The target is a CYTH domain-containing protein from the Rhizobium/Agrobacterium group.

Target sequence: MAKEIERKFKVSGEAWRDEVLHSYLIEQAYLVAERERSVRVRIRTLLTDDGSAEPECFLTMKFGATAISTDEYEYRIPFEDARSLVAHAGDLTLTKVRHLVEFDGRTWEVDEFRGRHGGLVVAEIESDDAESINNFPAWVGTEVTYDSYFKNASLVLPK

Starting minibinder: MKIELELPSGNSADLLLILAKIMSGKGKNPKERAKEFVKRASKKFPDYDITLDENNVLRIKPKKQ

Every structure and binding outcome here is a computed prediction, not a measurement.

Does p.Leu7Val + p.Gly10Val make this binder stickier to the target? No, it is predicted to be less sticky. Both positions lie in a binder loop, where Leu7 rests against target Ile77 and Pro78, and Gly10 grazes target Pro78, Glu80 and Asp81. Valine may shorten the first contact and stiffen the loop at the second, but the variant cannot be placed reliably.

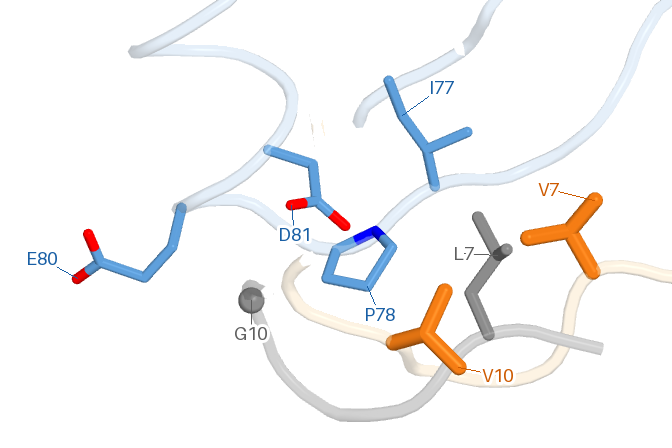
The substitutions p.Leu7Val + p.Gly10Val are overlaid on the earlier pose near target Ile77, Pro78, Glu80 and Asp81, with old side chains gray, new ones orange and target residues blue. These views use one predicted model apiece and draw its polar contacts as dashes; only those that persist from model to model count as bonds in the text.

How does p.Leu7Met + p.Ala13Met affect the favourability of binding? In the prediction it falls sharply, leaving no dependable pose. Binder Ala13, early in the first helix, hydrogen-bonds through its backbone to target Asp81. So close an approach may leave no room for methionine, though Leu7 is also replaced.

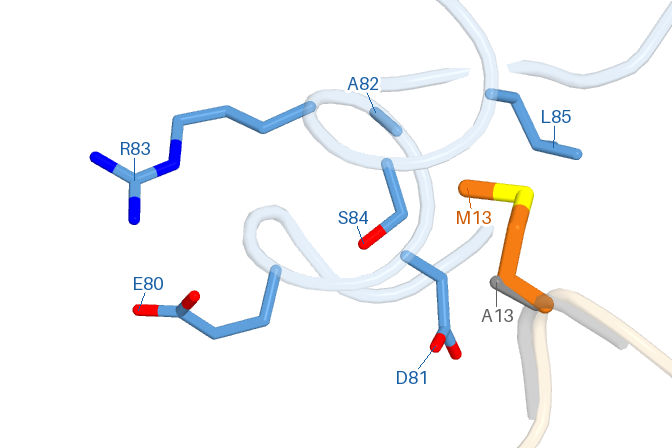
The substitution p.Ala13Met is overlaid on the earlier pose near target Asp81, Ser84 and Leu85.

Which binds more strongly, p.Ile3Asn + p.Leu17Val + p.Met23Leu or the working design? The working design is predicted to, by far. The binder's strand residue Ile3 lies against target Tyr75, while its helical Leu17 meets target Leu31, Leu85 and His88, and Met23 brushes target Met61 and Phe63. The variant's position is uncertain, but polar asparagine and shorter valine plausibly weaken the hydrophobic packing.

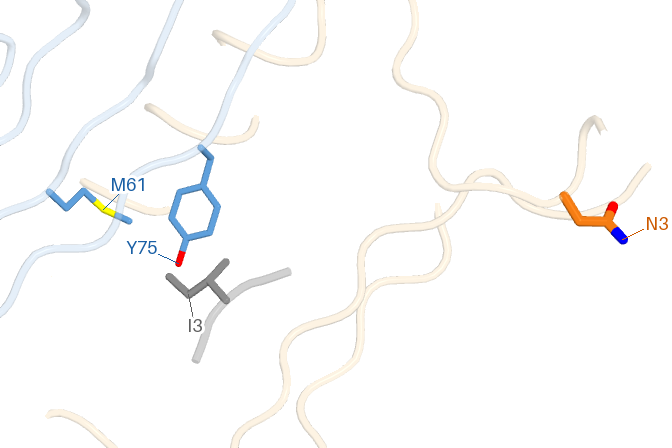
The substitution p.Ile3Asn is overlaid on the earlier pose near target Met61 and Tyr75.

Should we expect p.Gly10Ser + p.Asn11Gly + p.Leu17Tyr to boost binding? Yes, a boost is predicted, and this becomes the working design. Binder Tyr17 keeps leucine's partners, Ser10 remains peripheral, and Gly11 retains the backbone hydrogen bond to target Asp81, against which binder Ala13 now packs. Glycine may help the loop settle, although no single substitution can be credited.

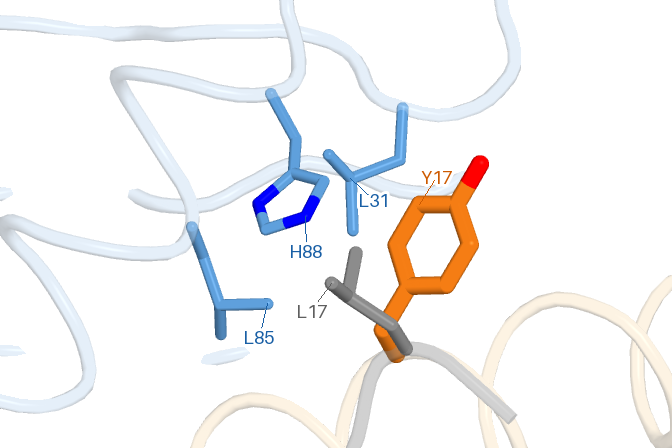
The substitution p.Leu17Tyr is shown with target Leu31, Leu85 and His88.

Is the binder stickier with p.Ser9Tyr + p.Met23Asn? No, it is modelled as far less sticky, with no trustworthy placement. Binder Ser9 only skims target Pro78, but Met23 now leans on target Phe63. Flexible, nonpolar methionine suits an aromatic ring, and asparagine probably covers it poorly.

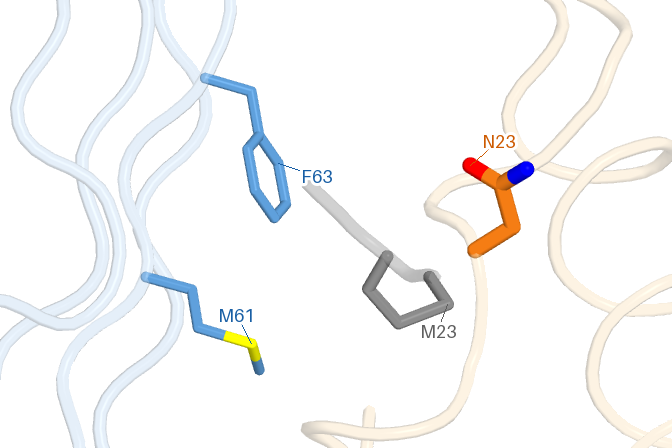
The substitution p.Met23Asn is overlaid on the earlier pose near target Met61 and Phe63.

What does p.Ala13Ile + p.Ser24Asp + p.Lys26Tyr do to the favourability of binding? The computed value drops steeply, and the pose is unresolved. Branched isoleucine may crowd target Asp81. Binder Ser24 touches target Val32 and bonds through the backbone to target Arg37, so aspartate could put charge against a nonpolar surface. Tyrosine also removes a positive charge near target Glu34.

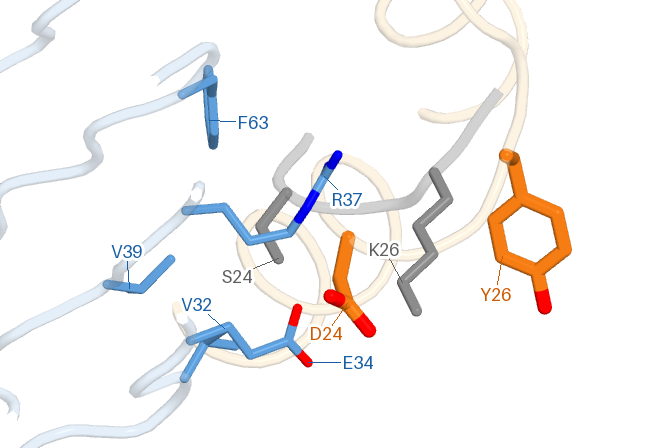
The substitutions p.Ser24Asp + p.Lys26Tyr are overlaid on the earlier pose near target Val32, Glu34 and Arg37.

How does p.Leu16Phe + p.Tyr17Phe rank against the working design? The working design is predicted to bind much more strongly. Binder Leu16 nestles against target Ile77 and Leu85, where a rigid ring may not fit, while position 17 loses only a hydroxyl. Without a reliable pose, the two effects cannot be separated.

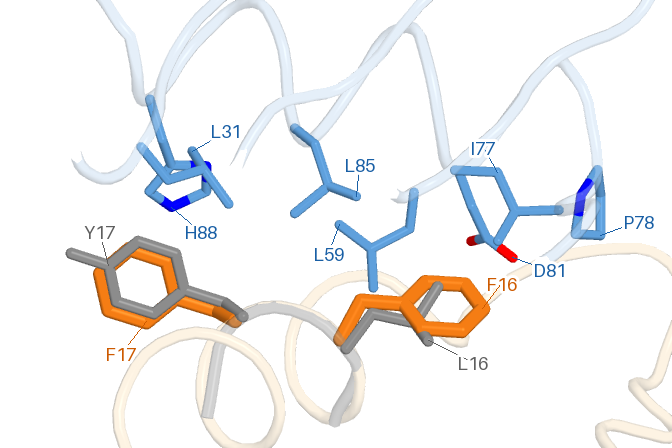
The substitutions p.Leu16Phe + p.Tyr17Phe are shown with target Leu31, Ile77, Leu85 and His88.

Is a boost likely from p.Ile3Met + p.Pro8Ser + p.Leu16Val? No, expect a large decline and no convincing pose. Binder Ile3 packs against target Tyr73 and Tyr75, whereas Pro8 hardly reaches target Pro78. Methionine gives up isoleucine's strand-friendly branching, and valine may fall short of Leu16's hydrophobic partners.

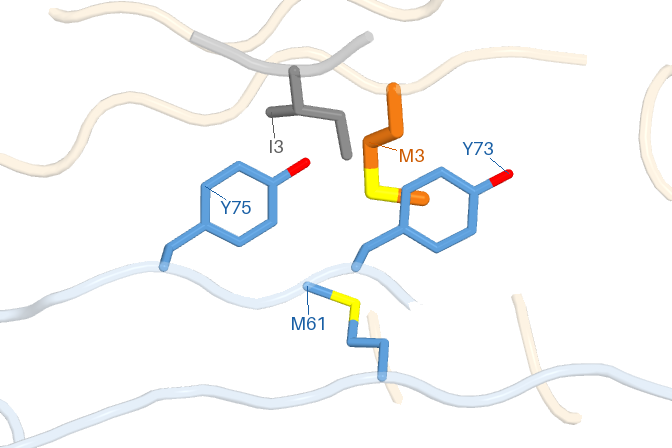
The substitution p.Ile3Met is shown with target Met61, Tyr73 and Tyr75.

Does p.Ser12Lys + p.Ala13Gln make the binder stickier? No, the prediction is much less sticky. Both original residues offer backbone hydrogen bonds to target Asp81, a natural partner for the exposed amides at the start of a helix. Lysine's charge might seem welcome, but longer side chains may obstruct this approach; the new arrangement is undetermined.

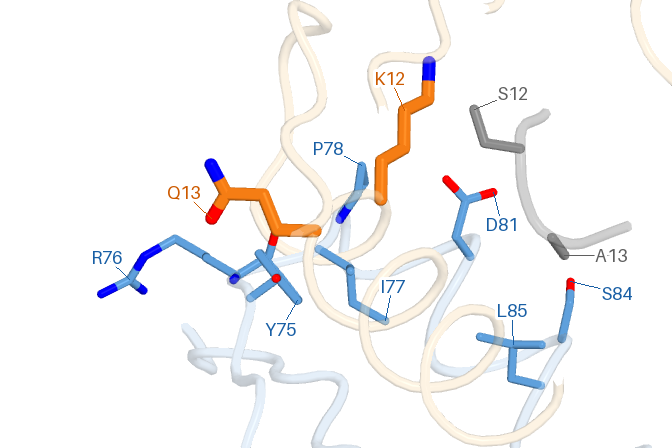
The substitutions p.Ser12Lys + p.Ala13Gln are overlaid on the earlier pose near target Ile77, Pro78 and Asp81.

How is the favourability of binding affected by p.Ser9Lys + p.Ser12Asn + p.Tyr17Leu? It is predicted to go down. Binder Lys9 stays marginal and Asn12 preserves the backbone bond to target Asp81, but Gly11 loses its own. Leu17 keeps target Leu85 and His88 while letting go of target Leu31. These losses may explain the decline.

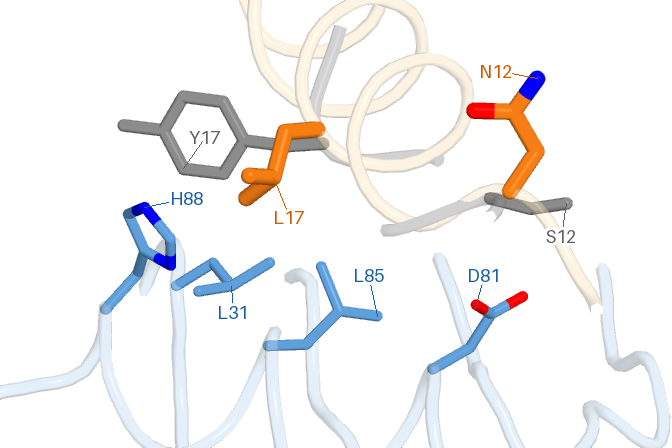
The substitutions p.Ser12Asn + p.Tyr17Leu are shown with target Leu31, Asp81, Leu85 and His88.

Which binds more strongly, p.Ala20Ser + p.Ser24Ala or the working design? The variant appears stronger in the prediction, and both substitutions carry forward. Binder Ser20 still sits against target Val39, and Ala24 keeps the packing on target Val32 and the backbone bond to target Arg37. Both helix positions stay small, but their unchanged contacts do not explain the gain.

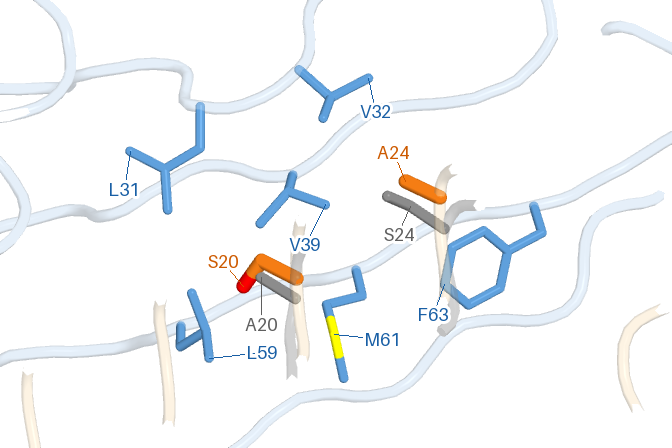
The substitutions p.Ala20Ser + p.Ser24Ala are shown with target Val32, Val39 and Phe63.

Should we expect p.Leu16Gly + p.Lys26Gln + p.Arg33Gln to boost binding? No, expect a steep decline, with the binder's placement in doubt. Replacing Arg33 in the binder's second helix could ease repulsion from target Arg37, and Lys26 is only peripheral. Glycine, however, removes the side chain that meets target Leu59, Ile77 and Leu85 and tends to destabilize helices, making it the likeliest cause.

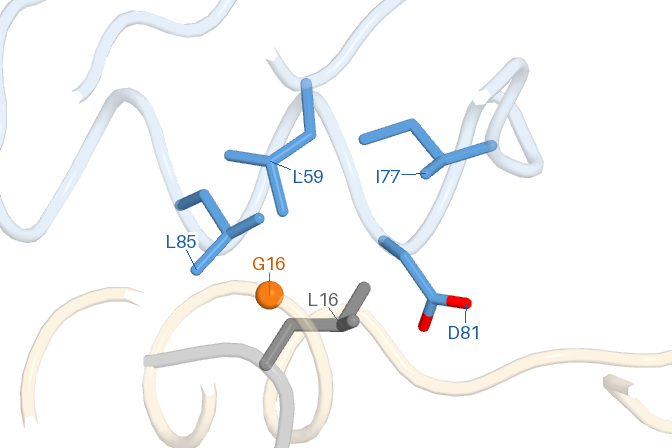
The substitution p.Leu16Gly is overlaid on the earlier pose near target Leu59, Ile77 and Leu85.

Is the binder stickier with p.Pro8Lys + p.Ser12Asn + p.Tyr17Leu? Yes, it is predicted to be stickier, and it becomes the working design. Binder Asn12 adds packing and a further hydrogen bond to target Asp81, as suits an amide beside a carboxylate. Lys8 barely reaches target Pro78, and Leu17 holds target Leu31 and His88 but not Leu85. Binder Ala13 stops packing on target Asp81, and Gly25 loses a backbone bond to target Arg37. The same Asn12 and Leu17 accompanied a decline in round ten, so the lysine's position or the intervening changes at 20 and 24 probably matter.

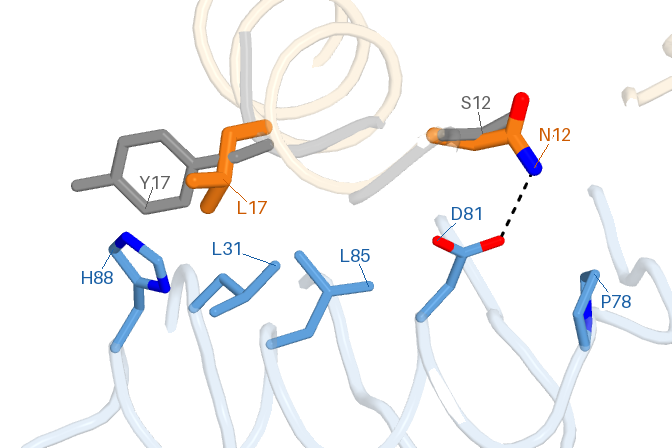
The substitutions p.Ser12Asn + p.Tyr17Leu are shown with target Leu31, Asp81, Leu85 and His88.

What happens to the favourability of binding with p.Gly11Glu + p.Ser20Arg + p.Lys26Arg? It plunges in the prediction, and no credible pose emerges. Glutamate may be repelled by target Asp81, and arginine at 20 puts bulk and charge against target Val39. Binder Lys26 now forms a salt bridge with target Glu34 despite lying against the like-charged target Arg37, a balance arginine might upset.

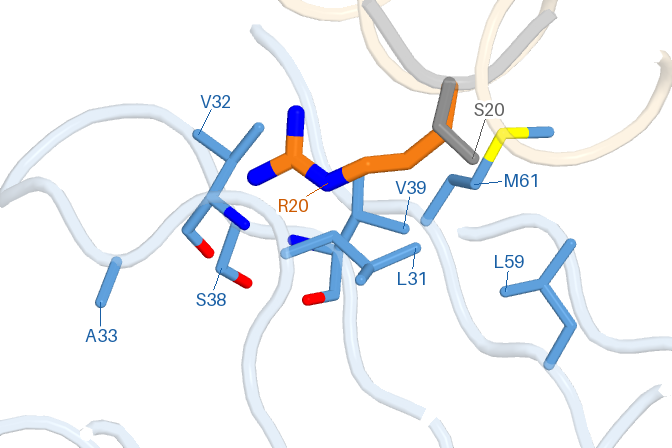
The substitution p.Ser20Arg is overlaid on the earlier pose near target Leu31, Val39 and Met61.

Where does p.Ser20Asn + p.Ala24Val rank against the working design? Its predicted binding is far weaker. Binder Asn20 still meets target Val39, while Val24 keeps its backbone bond and trades target Val32 for packing on target Arg37, Val39 and Phe63. Binder Leu17 loses target Leu31, suggesting that the extra bulk shifts the helix. New contacts need not mean a better fit.

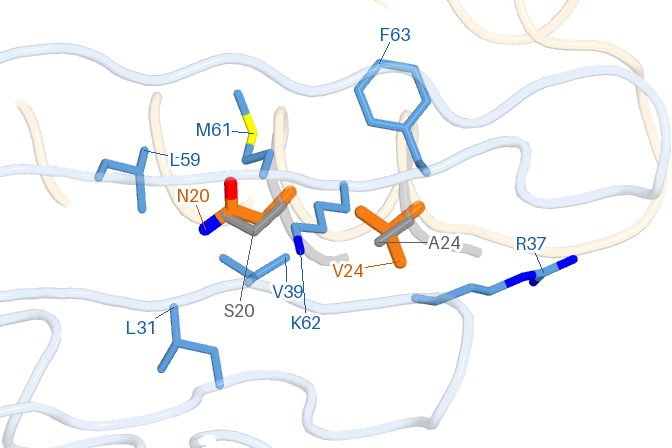
The substitutions p.Ser20Asn + p.Ala24Val are shown with target Leu31, Arg37, Val39 and Phe63.

Will p.Ala24Arg + p.Gly25Ala boost binding? No, a large decline is expected. Binder Arg24 still touches target Val32 but forfeits the backbone bond to target Arg37, which Ala25, like the glycine, only grazes. Binder Ser20 gains target Leu31, but binder Arg33 comes near target Arg37. The lost bond and the gathering positive charge plausibly outweigh the new packing.

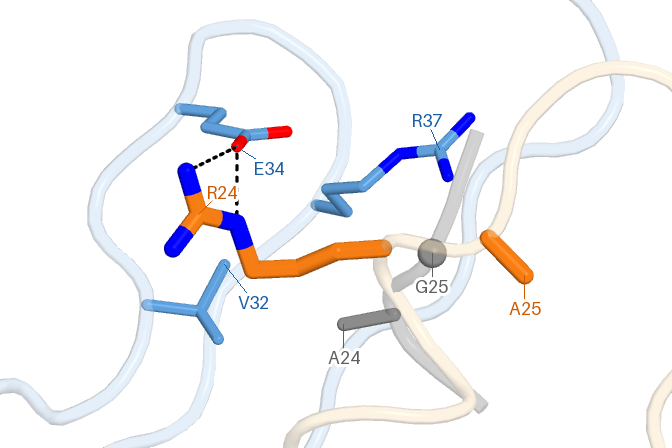
The substitutions p.Ala24Arg + p.Gly25Ala are shown near target Val32, Glu34 and Arg37, with the old binder overlaid on the new pose.

Does p.Gly11Tyr + p.Leu16Phe + p.Ser20Trp make the binder stickier? No, it is computed to be far less sticky and cannot be positioned with confidence. Aromatic rings arrive where the binder already lies close to target Asp81, Ile77 and Val39, respectively, so overcrowding is a reasonable inference.

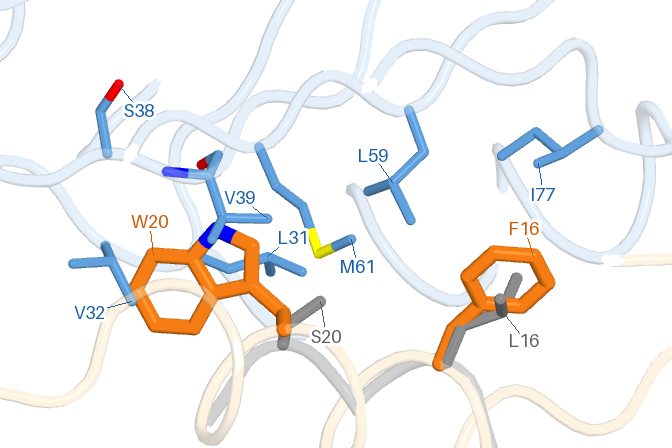
The substitutions p.Leu16Phe + p.Ser20Trp are overlaid on the earlier pose near target Val39, Leu59 and Ile77.

How is the favourability of binding affected by p.Met1Ala + p.Leu19Val? It is predicted to fall a long way. Binder Ala1 lacks Met1's backbone bond to target Tyr73, and Ile3 loses its packing on that ring. In the helix, Val19 scarcely reaches target Met61, which leucine packs against. Shortening these side chains seems to loosen both regions.

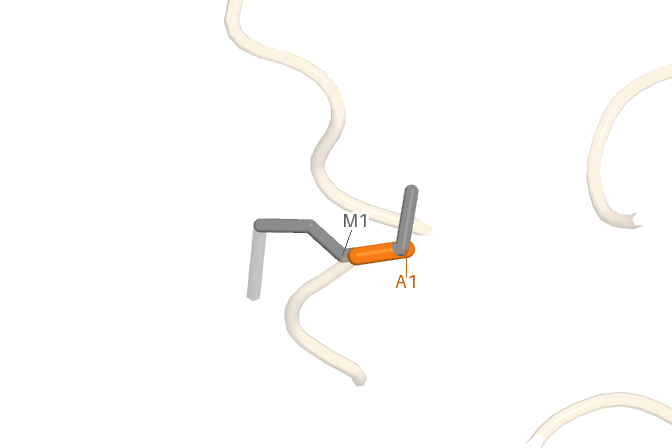
The substitution p.Met1Ala is shown with the old binder overlaid on the new pose and no target residue near enough to draw.

The best design overall comes from round thirteen. It has a confidently modelled interface and is predicted to bind far better than the start. It carries p.Pro8Lys + p.Gly10Ser + p.Asn11Gly + p.Ser12Asn + p.Ala20Ser + p.Ser24Ala, with position 17 back at leucine.

Final sequence: MKIELELKSSGNADLLLILSKIMAGKGKNPKERAKEFVKRASKKFPDYDITLDENNVLRIKPKKQ

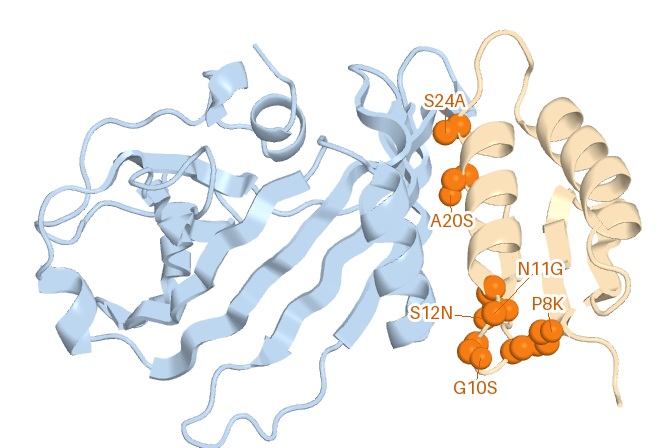
The whole final complex shows the target in pale blue, the binder in pale orange and the side chains that differ from the start as orange spheres.

What, then, does this target want? The predictions favor a nonpolar opening segment, with binder Met1, Ile3, Leu5 and Leu7 running along target Tyr73, Tyr75 and Ile77. They favor compact residues where the helix begins, with binder Gly11, Asn12 and Ala13 presenting their backbone to target Asp81 and the asparagine adding a bond.

Along the helix, they favor binder Leu16 against target Leu59, Ile77 and Leu85, leucine or tyrosine at 17 against target Leu31 and His88, and Leu19 and Met23 against target Met61 and Phe63. Binder positions 20 and 24 do best small, beside target Val39 and Val32, with Lys26 reaching target Glu34.

The predictions discourage bulk at binder positions 11, 13, 20 and 24, shorter or aromatic replacements for Leu16, trimming the other nonpolar anchors, and extra positive charge near target Arg37. Because every round combines substitutions, each single-position preference remains an inference.